# Editing a minibinder against a ChrR-like cupin

The target was a ChrR-like cupin domain-containing protein from Actinomycetota.

Target sequence, possibly a single domain of that protein: MDIFKVHEENLEWVPADFPRAQMKVLYMDTRGGGQILLLHFDPYCDMPAHVHASSGEAAYVLEGELRQEGPEGEEVYPKGSFAFYPAGVDHGPYFTAEEGCTIISIFDGPLM

Starting binder sequence: MPPLGLLEEFRAANGSAYTILAYQAAGRYYINLIDEDGIQVKALRFDEDATVEEVLAKMEEVKEETRAIQ

A model of the two together, with the target as the first chain:
């Protein structure tokens, strides 16, 4: 197996599973079902809370800001923010403001 | 809709390496063909009623066309 290379600018955005969000598939691991995705959230996108039963997710903010309502007010996760969500752990809801947000997400198994 | 997530590497007749991906997103299947420099040289979006069998057949067709590049 050779080194796989792709530049995201040469890929086309496709709709993600909820409104105002798009994705690019950077890589898929055919043995374990893992995926590496680039995700773009338009300004004022609402991302419902969800869980991935069969995979952990590493998420890193590349551009813009991801926001979440917390007990002490609004929490903001700018470029450089990282989170790991173990399989079976709820995460979200999140939203974006004027900046929108682009993240890279690495799943270590199937998304279901 | 049946899940789909495939990645295959192969070479054309001229020796160039390619990667073909077949996957689903938001109720549709897609095929991307990426050359050895990381450039997407083909992208296909299937109709919502396309079957996995149709997508796999198209994937083989794209591979055969690409293998023939001199």
């Amino acid at each position: 197996m050779d080194i796989f290379k792709v530049h995201e600018e040469n890929l086309e955005w496709v709709p993600a599973d909820f409104p105002r969000a798009q994705m690019k598939v950077l890589y898929m691991d055919t043995r374990g079902g893992g995926q590496i995705l680039l995700l773009h959230f338009d300004p004022y996108c609402d991302m419902p809370a969800h869980v991935h039963a069969s995979s952990g997710e590493a998420a890193y903010v590349l551009e813009g800001e991801l926001r979440q309502e917390g007990p002490e007010g609004e929490e903001v996760y700018p470029k450089g923010s990282f989170a790991f969500y173990p399989a079976g752990v709820d995460h979200g809801p999140y939203f974006t403001a004027e900046e929108g947000c682009t993240i890279i997400s690495i799943f270590d198994g199937p998304l279901m | 809709m049946p899940p789909l997530g495939l990645l295959e590497e192969f070479r054309a007749a001229n020796g160039s390496a390619y990667t073909i991906l077949a996957y689903q997103a938001a109720g549709r299947y897609y095929i991307n063909l990426i050359d050895e420099d990381g450039i997407q040289v083909k992208a296909l979006r299937f109709d919502e009623d396309a079957t996995v069998e149709e997508v796999l057949a198209k994937m083989e067709e794209v591979k055969e066309e690409t293998r023939a590049i001199q």

All structures and binding outcomes here were predicted by computer, and none was measured.

1. The first candidate carried Leu7→Met, in the binder's first strand, where leucine rested against the target's Tyr27 and Met28. The edit was predicted to strengthen binding, making this the baseline, the design that further edits built on. Methionine kept those partners and reached the target's Phe4, while the binder's Ile39 met the target's Asn10. A flexible, unbranched chain probably fitted this hydrophobic patch better.

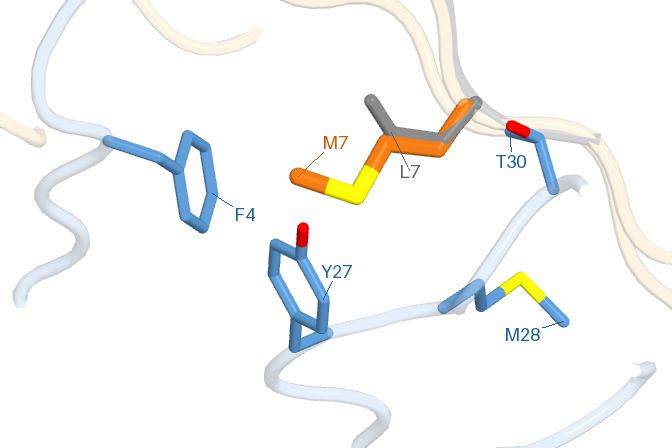
Leu7→Met, with the old side chain in gray, the new one in orange, and the target's Phe4, Tyr27, Met28 and Thr30 in blue. The close-ups each come from a single predicted structure, whose polar contacts are dashed; some don't hold up in repeat predictions, and the text doesn't count them.

2. Met7→Ile replaced the methionine lying against the target's Phe4, Tyr27 and Met28. Binding was predicted to weaken, so methionine stayed. The candidate could not be placed reliably on the target, leaving no contacts to explain the loss.

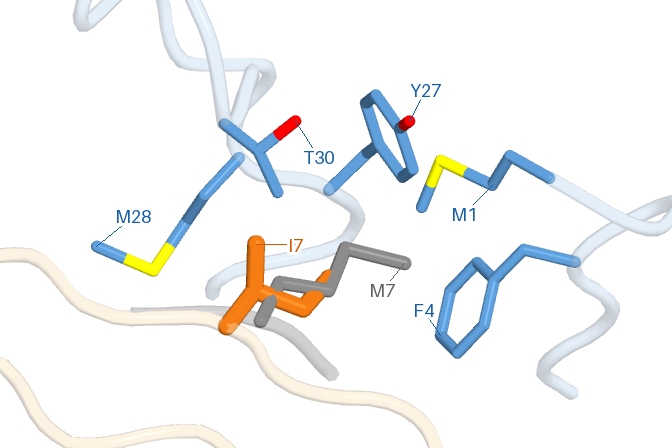
Met7→Ile beside the target's Phe4, Tyr27 and Met28.

3. Met7→Arg changed the same position and came with Ile34→Ser in the third strand, where isoleucine touched the target's Phe4 and Val6. The pair was predicted to weaken binding greatly and was dropped. The modelled arrangement was uncertain. Both edits put polar groups where hydrophobic ones had been, a plausible cost, but their effects could not be separated.

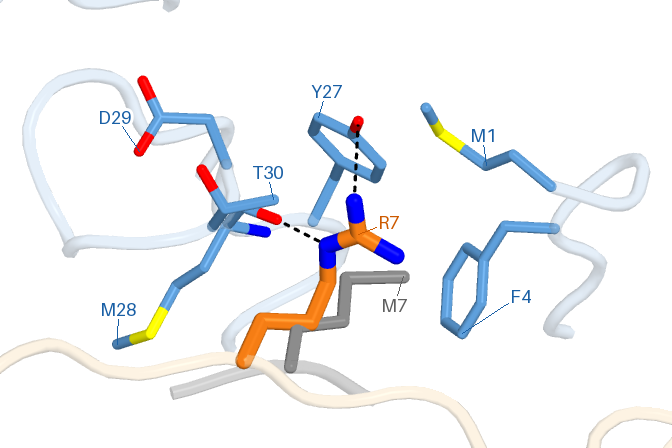
Met7→Arg near the target's Phe4, Tyr27, Met28 and Asp29.

4. Ile39→Asn altered a binder loop residue that leaned on the target's His7 and Asn10. Predicted binding strengthened, and the edit joined the baseline. Asparagine traded that packing for a hydrogen bond to Asn10, in a target helix, suggesting that this polar spot preferred a polar partner.

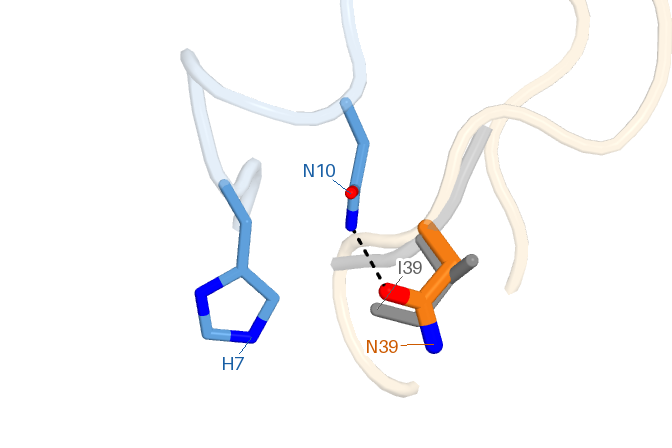
Ile39→Asn with the target's His7 and Asn10.

5. In the second strand, Ala25→Ser added a hydroxyl to a side chain touching the target's Met23. This was predicted to strengthen binding and was carried forward. Serine held on to Met23 and hydrogen-bonded to the backbone of the target's Pro15, while the binder's Tyr23 also reached Met23. Serine was probably small enough to add the bond without crowding.

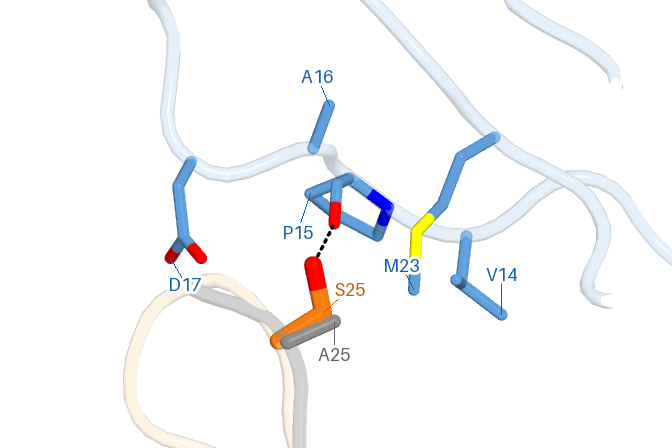
Ala25→Ser near the target's Pro15, Asp17 and Met23.

6. Ile34→Tyr put an aromatic ring where isoleucine met the target's Phe4 and Val6. It was predicted to weaken binding sharply, and the baseline stood. Tyrosine kept those neighbors and added the target's Leu11, and the binder's Leu21 reached the target's Val25. However, the binder's Gln40 lost its hydrogen bond to the backbone of the target's Asn10. The bulky ring may have pushed the surfaces out of alignment.

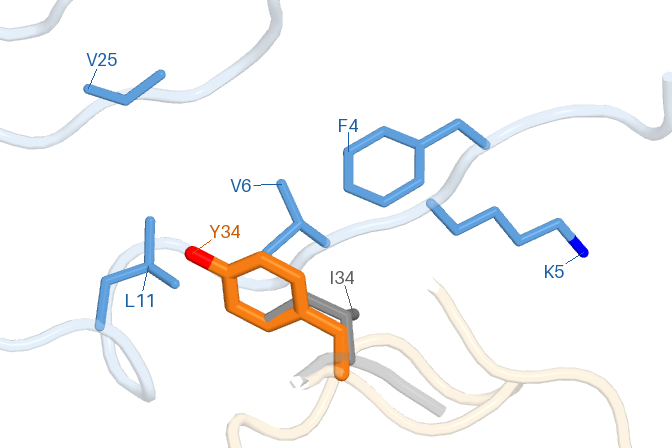
Ile34→Tyr among the target's Phe4, Val6, Leu11 and Val25.

7. Leu6→His changed a first-strand residue that only grazed the target's Met28 and Thr30. Predicted binding was essentially unchanged, so the edit was set aside. Histidine brushed the same residues just as lightly, which probably explained the indifference.

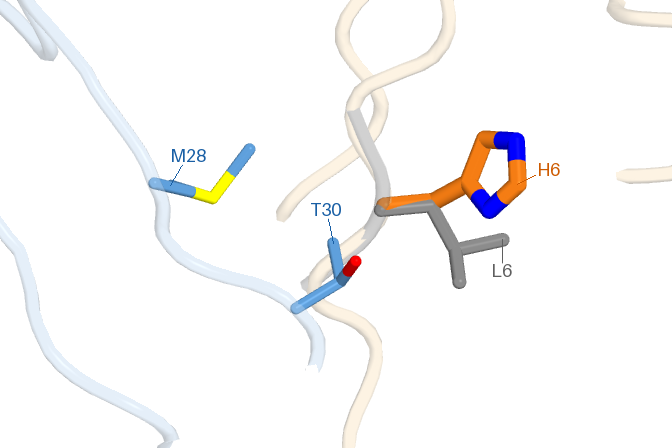
Leu6→His alongside the target's Met28 and Thr30.

8. Leu21→Gly removed a second-strand side chain that sat against the target's Met28. Binding was predicted to weaken greatly, and leucine was retained. Glycine hardly reached Met28, and the binder's Ser25 lost contact with the target's Met23. The edit likely left a hollow in the interface and may have loosened the strand.

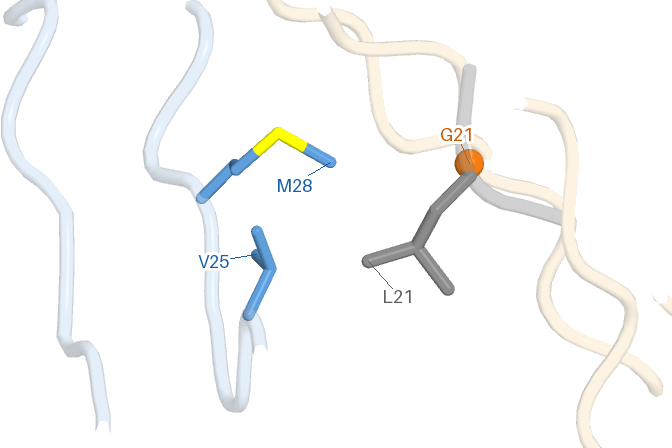
Leu21→Gly with the target's Val25 and Met28.

9. Tyr30→Val shortened the third-strand residue that touched the target's Val14. The edit was predicted to weaken binding and was discarded. Valine, apparently too short, made no lasting contact with the target. The binder's Ser25 shifted from the target's Met23 to Val14, the binder's Arg45 met the target's Pro15, and the binder's Gln40 lost its bond to the target's Asn10 backbone.

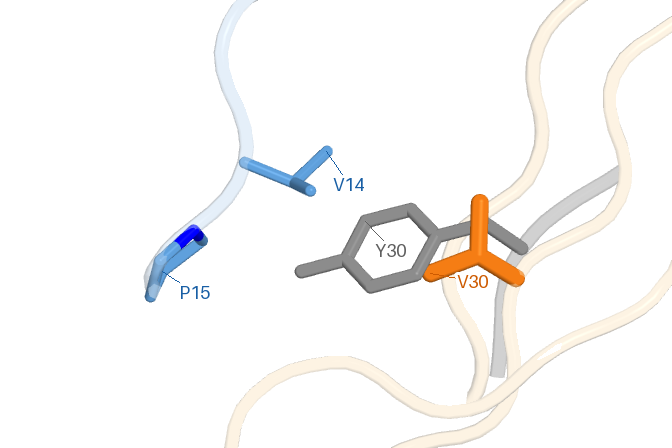
Tyr30→Val near the target's Val14 and Pro15.

10. Leu6→His returned together with Glu9→Gln, also in the first strand. Leucine had skimmed the target's Met28 and Thr30, while glutamate touched the target's Met1 and hydrogen-bonded to its Asp2 backbone. The pair was predicted to strengthen binding, and both entered the baseline. Histidine only brushed Met28. Glutamine kept glutamate's contacts and added a bond to the target's Ile3 backbone, and the binder's Met7 reached Met1. Since histidine alone had made little difference, glutamine was the likely cause, perhaps because its amide can donate hydrogen bonds as well as accept them.

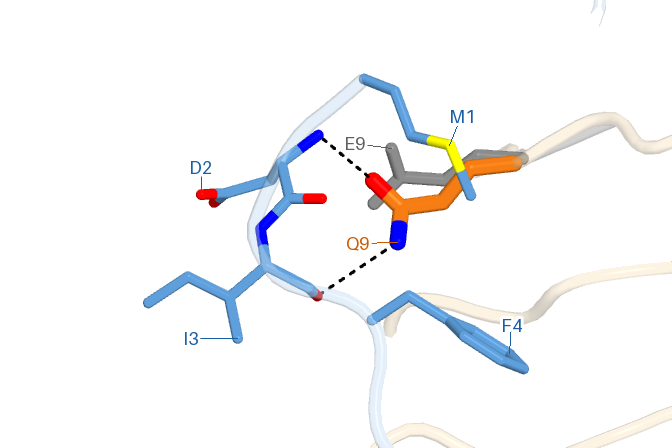
Glu9→Gln beside the target's Met1, Asp2, Ile3 and Phe4.

11. Met7→Asn swapped out a side chain now nestled among the target's Met1, Phe4, Tyr27 and Met28. Predicted binding weakened greatly, so the baseline kept methionine. Asparagine hydrogen-bonded to the target's Met28 backbone and touched its Thr30, but the earlier packing vanished, as did the contact between the binder's Leu21 and Met28. The new bond apparently could not repay the lost hydrophobic burial.

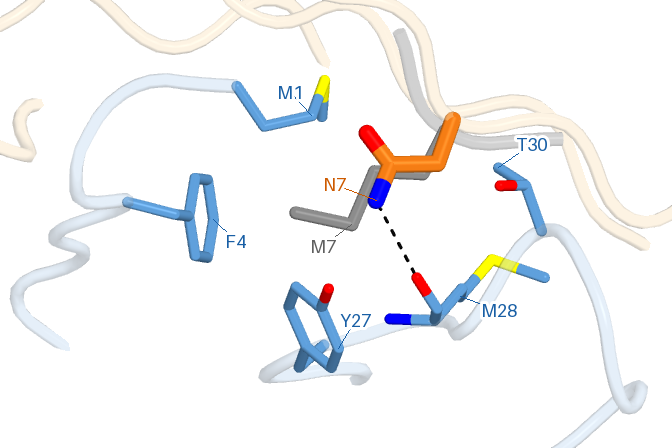
Met7→Asn with the target's Met1, Phe4, Tyr27, Met28 and Thr30.

12. Tyr30→His changed the ring resting on the target's Val14. This was predicted to weaken binding, and tyrosine stayed. Histidine still touched Val14, so the contacts did not explain the result, though a smaller, more polar ring might cover valine less well.

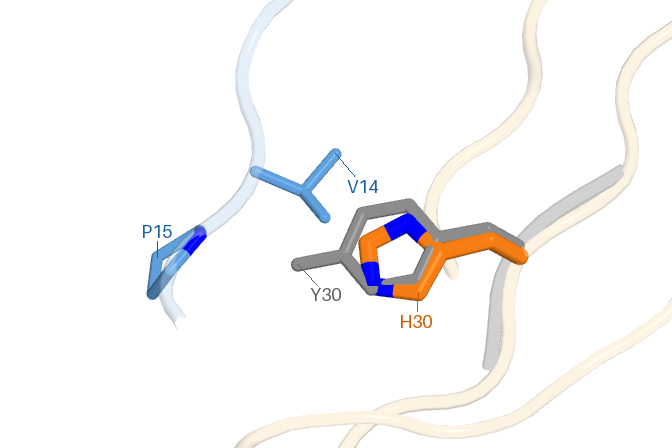
Tyr30→His beside the target's Val14 and Pro15.

13. Met7→Val placed a short, branched side chain where methionine met the target's Met1, Phe4, Tyr27 and Met28. The prediction was for weaker binding, leaving the baseline as it was. Valine touched only the target's Met28 and Thr30, suggesting that the position needed reach as well as hydrophobicity.

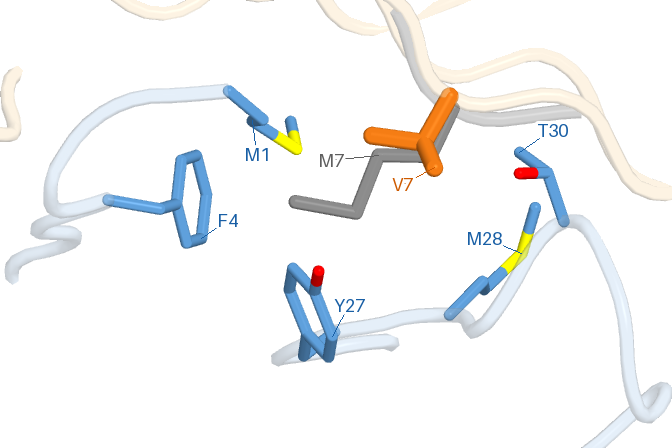
Met7→Val near the target's Met1, Phe4, Tyr27, Met28 and Thr30.

14. The next candidate combined Leu21→Phe, where leucine contacted the target's Met28, with Glu36→Lys, at a loop position just brushing the target's Lys5. Together they were predicted to weaken binding, and neither was kept. Phenylalanine spread across the target's Phe4, Val25, Leu26, Tyr27 and Met28, while the new lysine stayed in faint contact with Lys5. Crowding by the ring or repulsion between the lysines could have been responsible, but neither edit was tried alone.

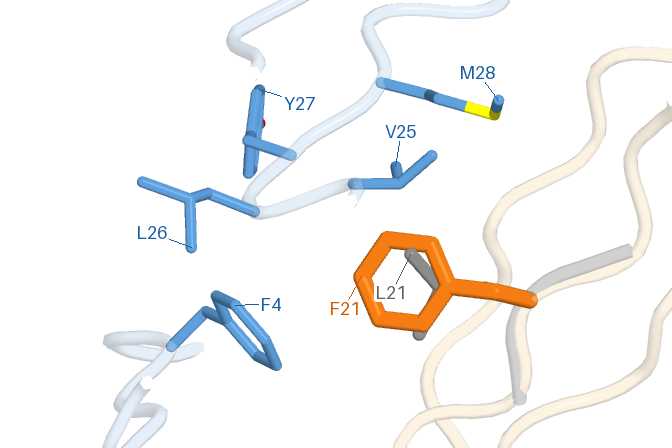
Leu21→Phe among the target's Phe4, Val25, Leu26, Tyr27 and Met28.

15. Gln24→Glu added a negative charge at a second-strand position that scarcely reached the target's Met23. Binding was predicted to stay about the same, and glutamine remained. Glutamate was equally peripheral, probably too far out for its charge to matter.

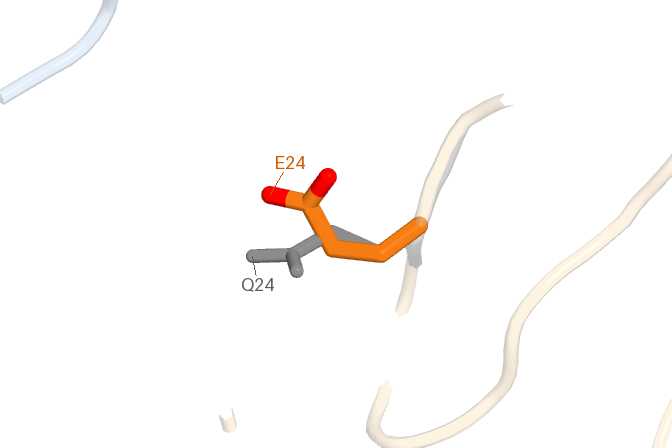
Gln24→Glu, with no target residue near enough to be shown.

16. Asn32→Met was paired with Gly38→Lys. The third-strand asparagine had no consistent target partner, while the loop glycine's backbone hydrogen-bonded to that of the target's His7. The edits were predicted to weaken binding severely and were dropped. No dependable bound structure emerged. The loop may have needed a backbone shape that glycine adopts easily, but either edit could have caused the loss.

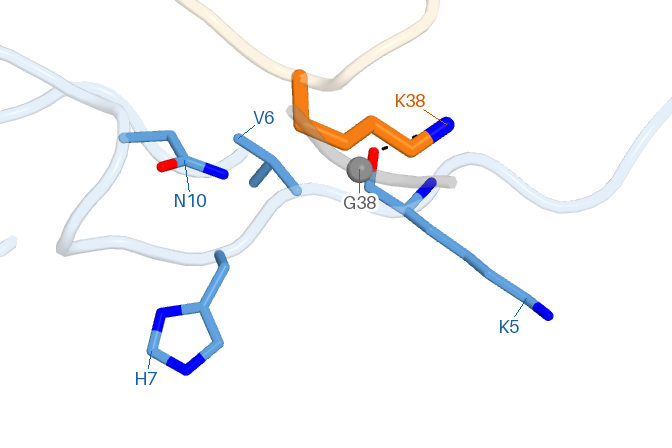
Gly38→Lys near the target's Lys5, Val6, His7 and Asn10.

The best design overall was candidate 10, carrying Leu6→His, Leu7→Met, Glu9→Gln, Ala25→Ser and Ile39→Asn. It was predicted to bind far more strongly than the starting binder, and its interface was modelled with confidence.

Final binder sequence: MPPLGHMEQFRAANGSAYTILAYQSAGRYYINLIDEDGNQVKALRFDEDATVEEVLAKMEEVKEETRAIQ

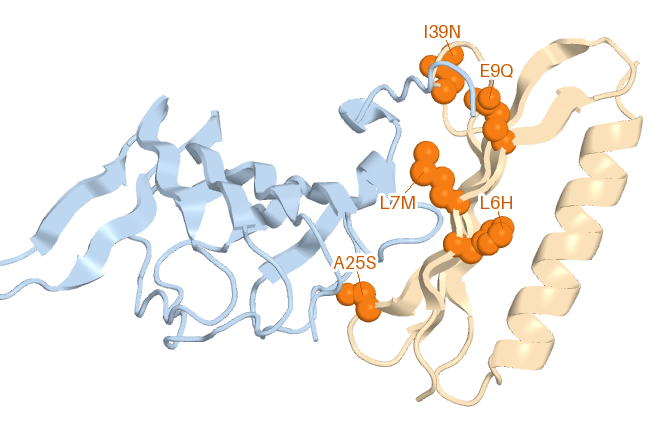
The final complex, with the target in pale blue, the binder in pale orange, and side chains that differ from the start as orange spheres.

For this target, the predictions favored well-fitted hydrophobic side chains on the binder's strands. Position 7 did best with long, flexible methionine, spanning the target's Met1, Phe4, Tyr27 and Met28. The binder's Leu21 suited the target's Met28, its Ile34 suited Phe4 and Val6, and its large Tyr30 ring suited Val14. The binder's Thr19, Tyr23 and Ala26 also lay against the target, but were never varied.

Around that core, the predictions favored neutral hydrogen-bonding residues on the binder: Gln9 for the target's Asp2 and Ile3 backbone, Ser25 for its Pro15 backbone, and Asn39 for its Asn10. The binder's Asp37 and Gly38 bonded to the target's His7, and its Gln40 to Asn10, so that loop seemed worth preserving. Binder positions 6 and 24 tolerated the edits tried. The predictions argued against branched or polar residues at 7, glycine at 21, smaller side chains at 30 and tyrosine at 34, even where an edit brought new contacts.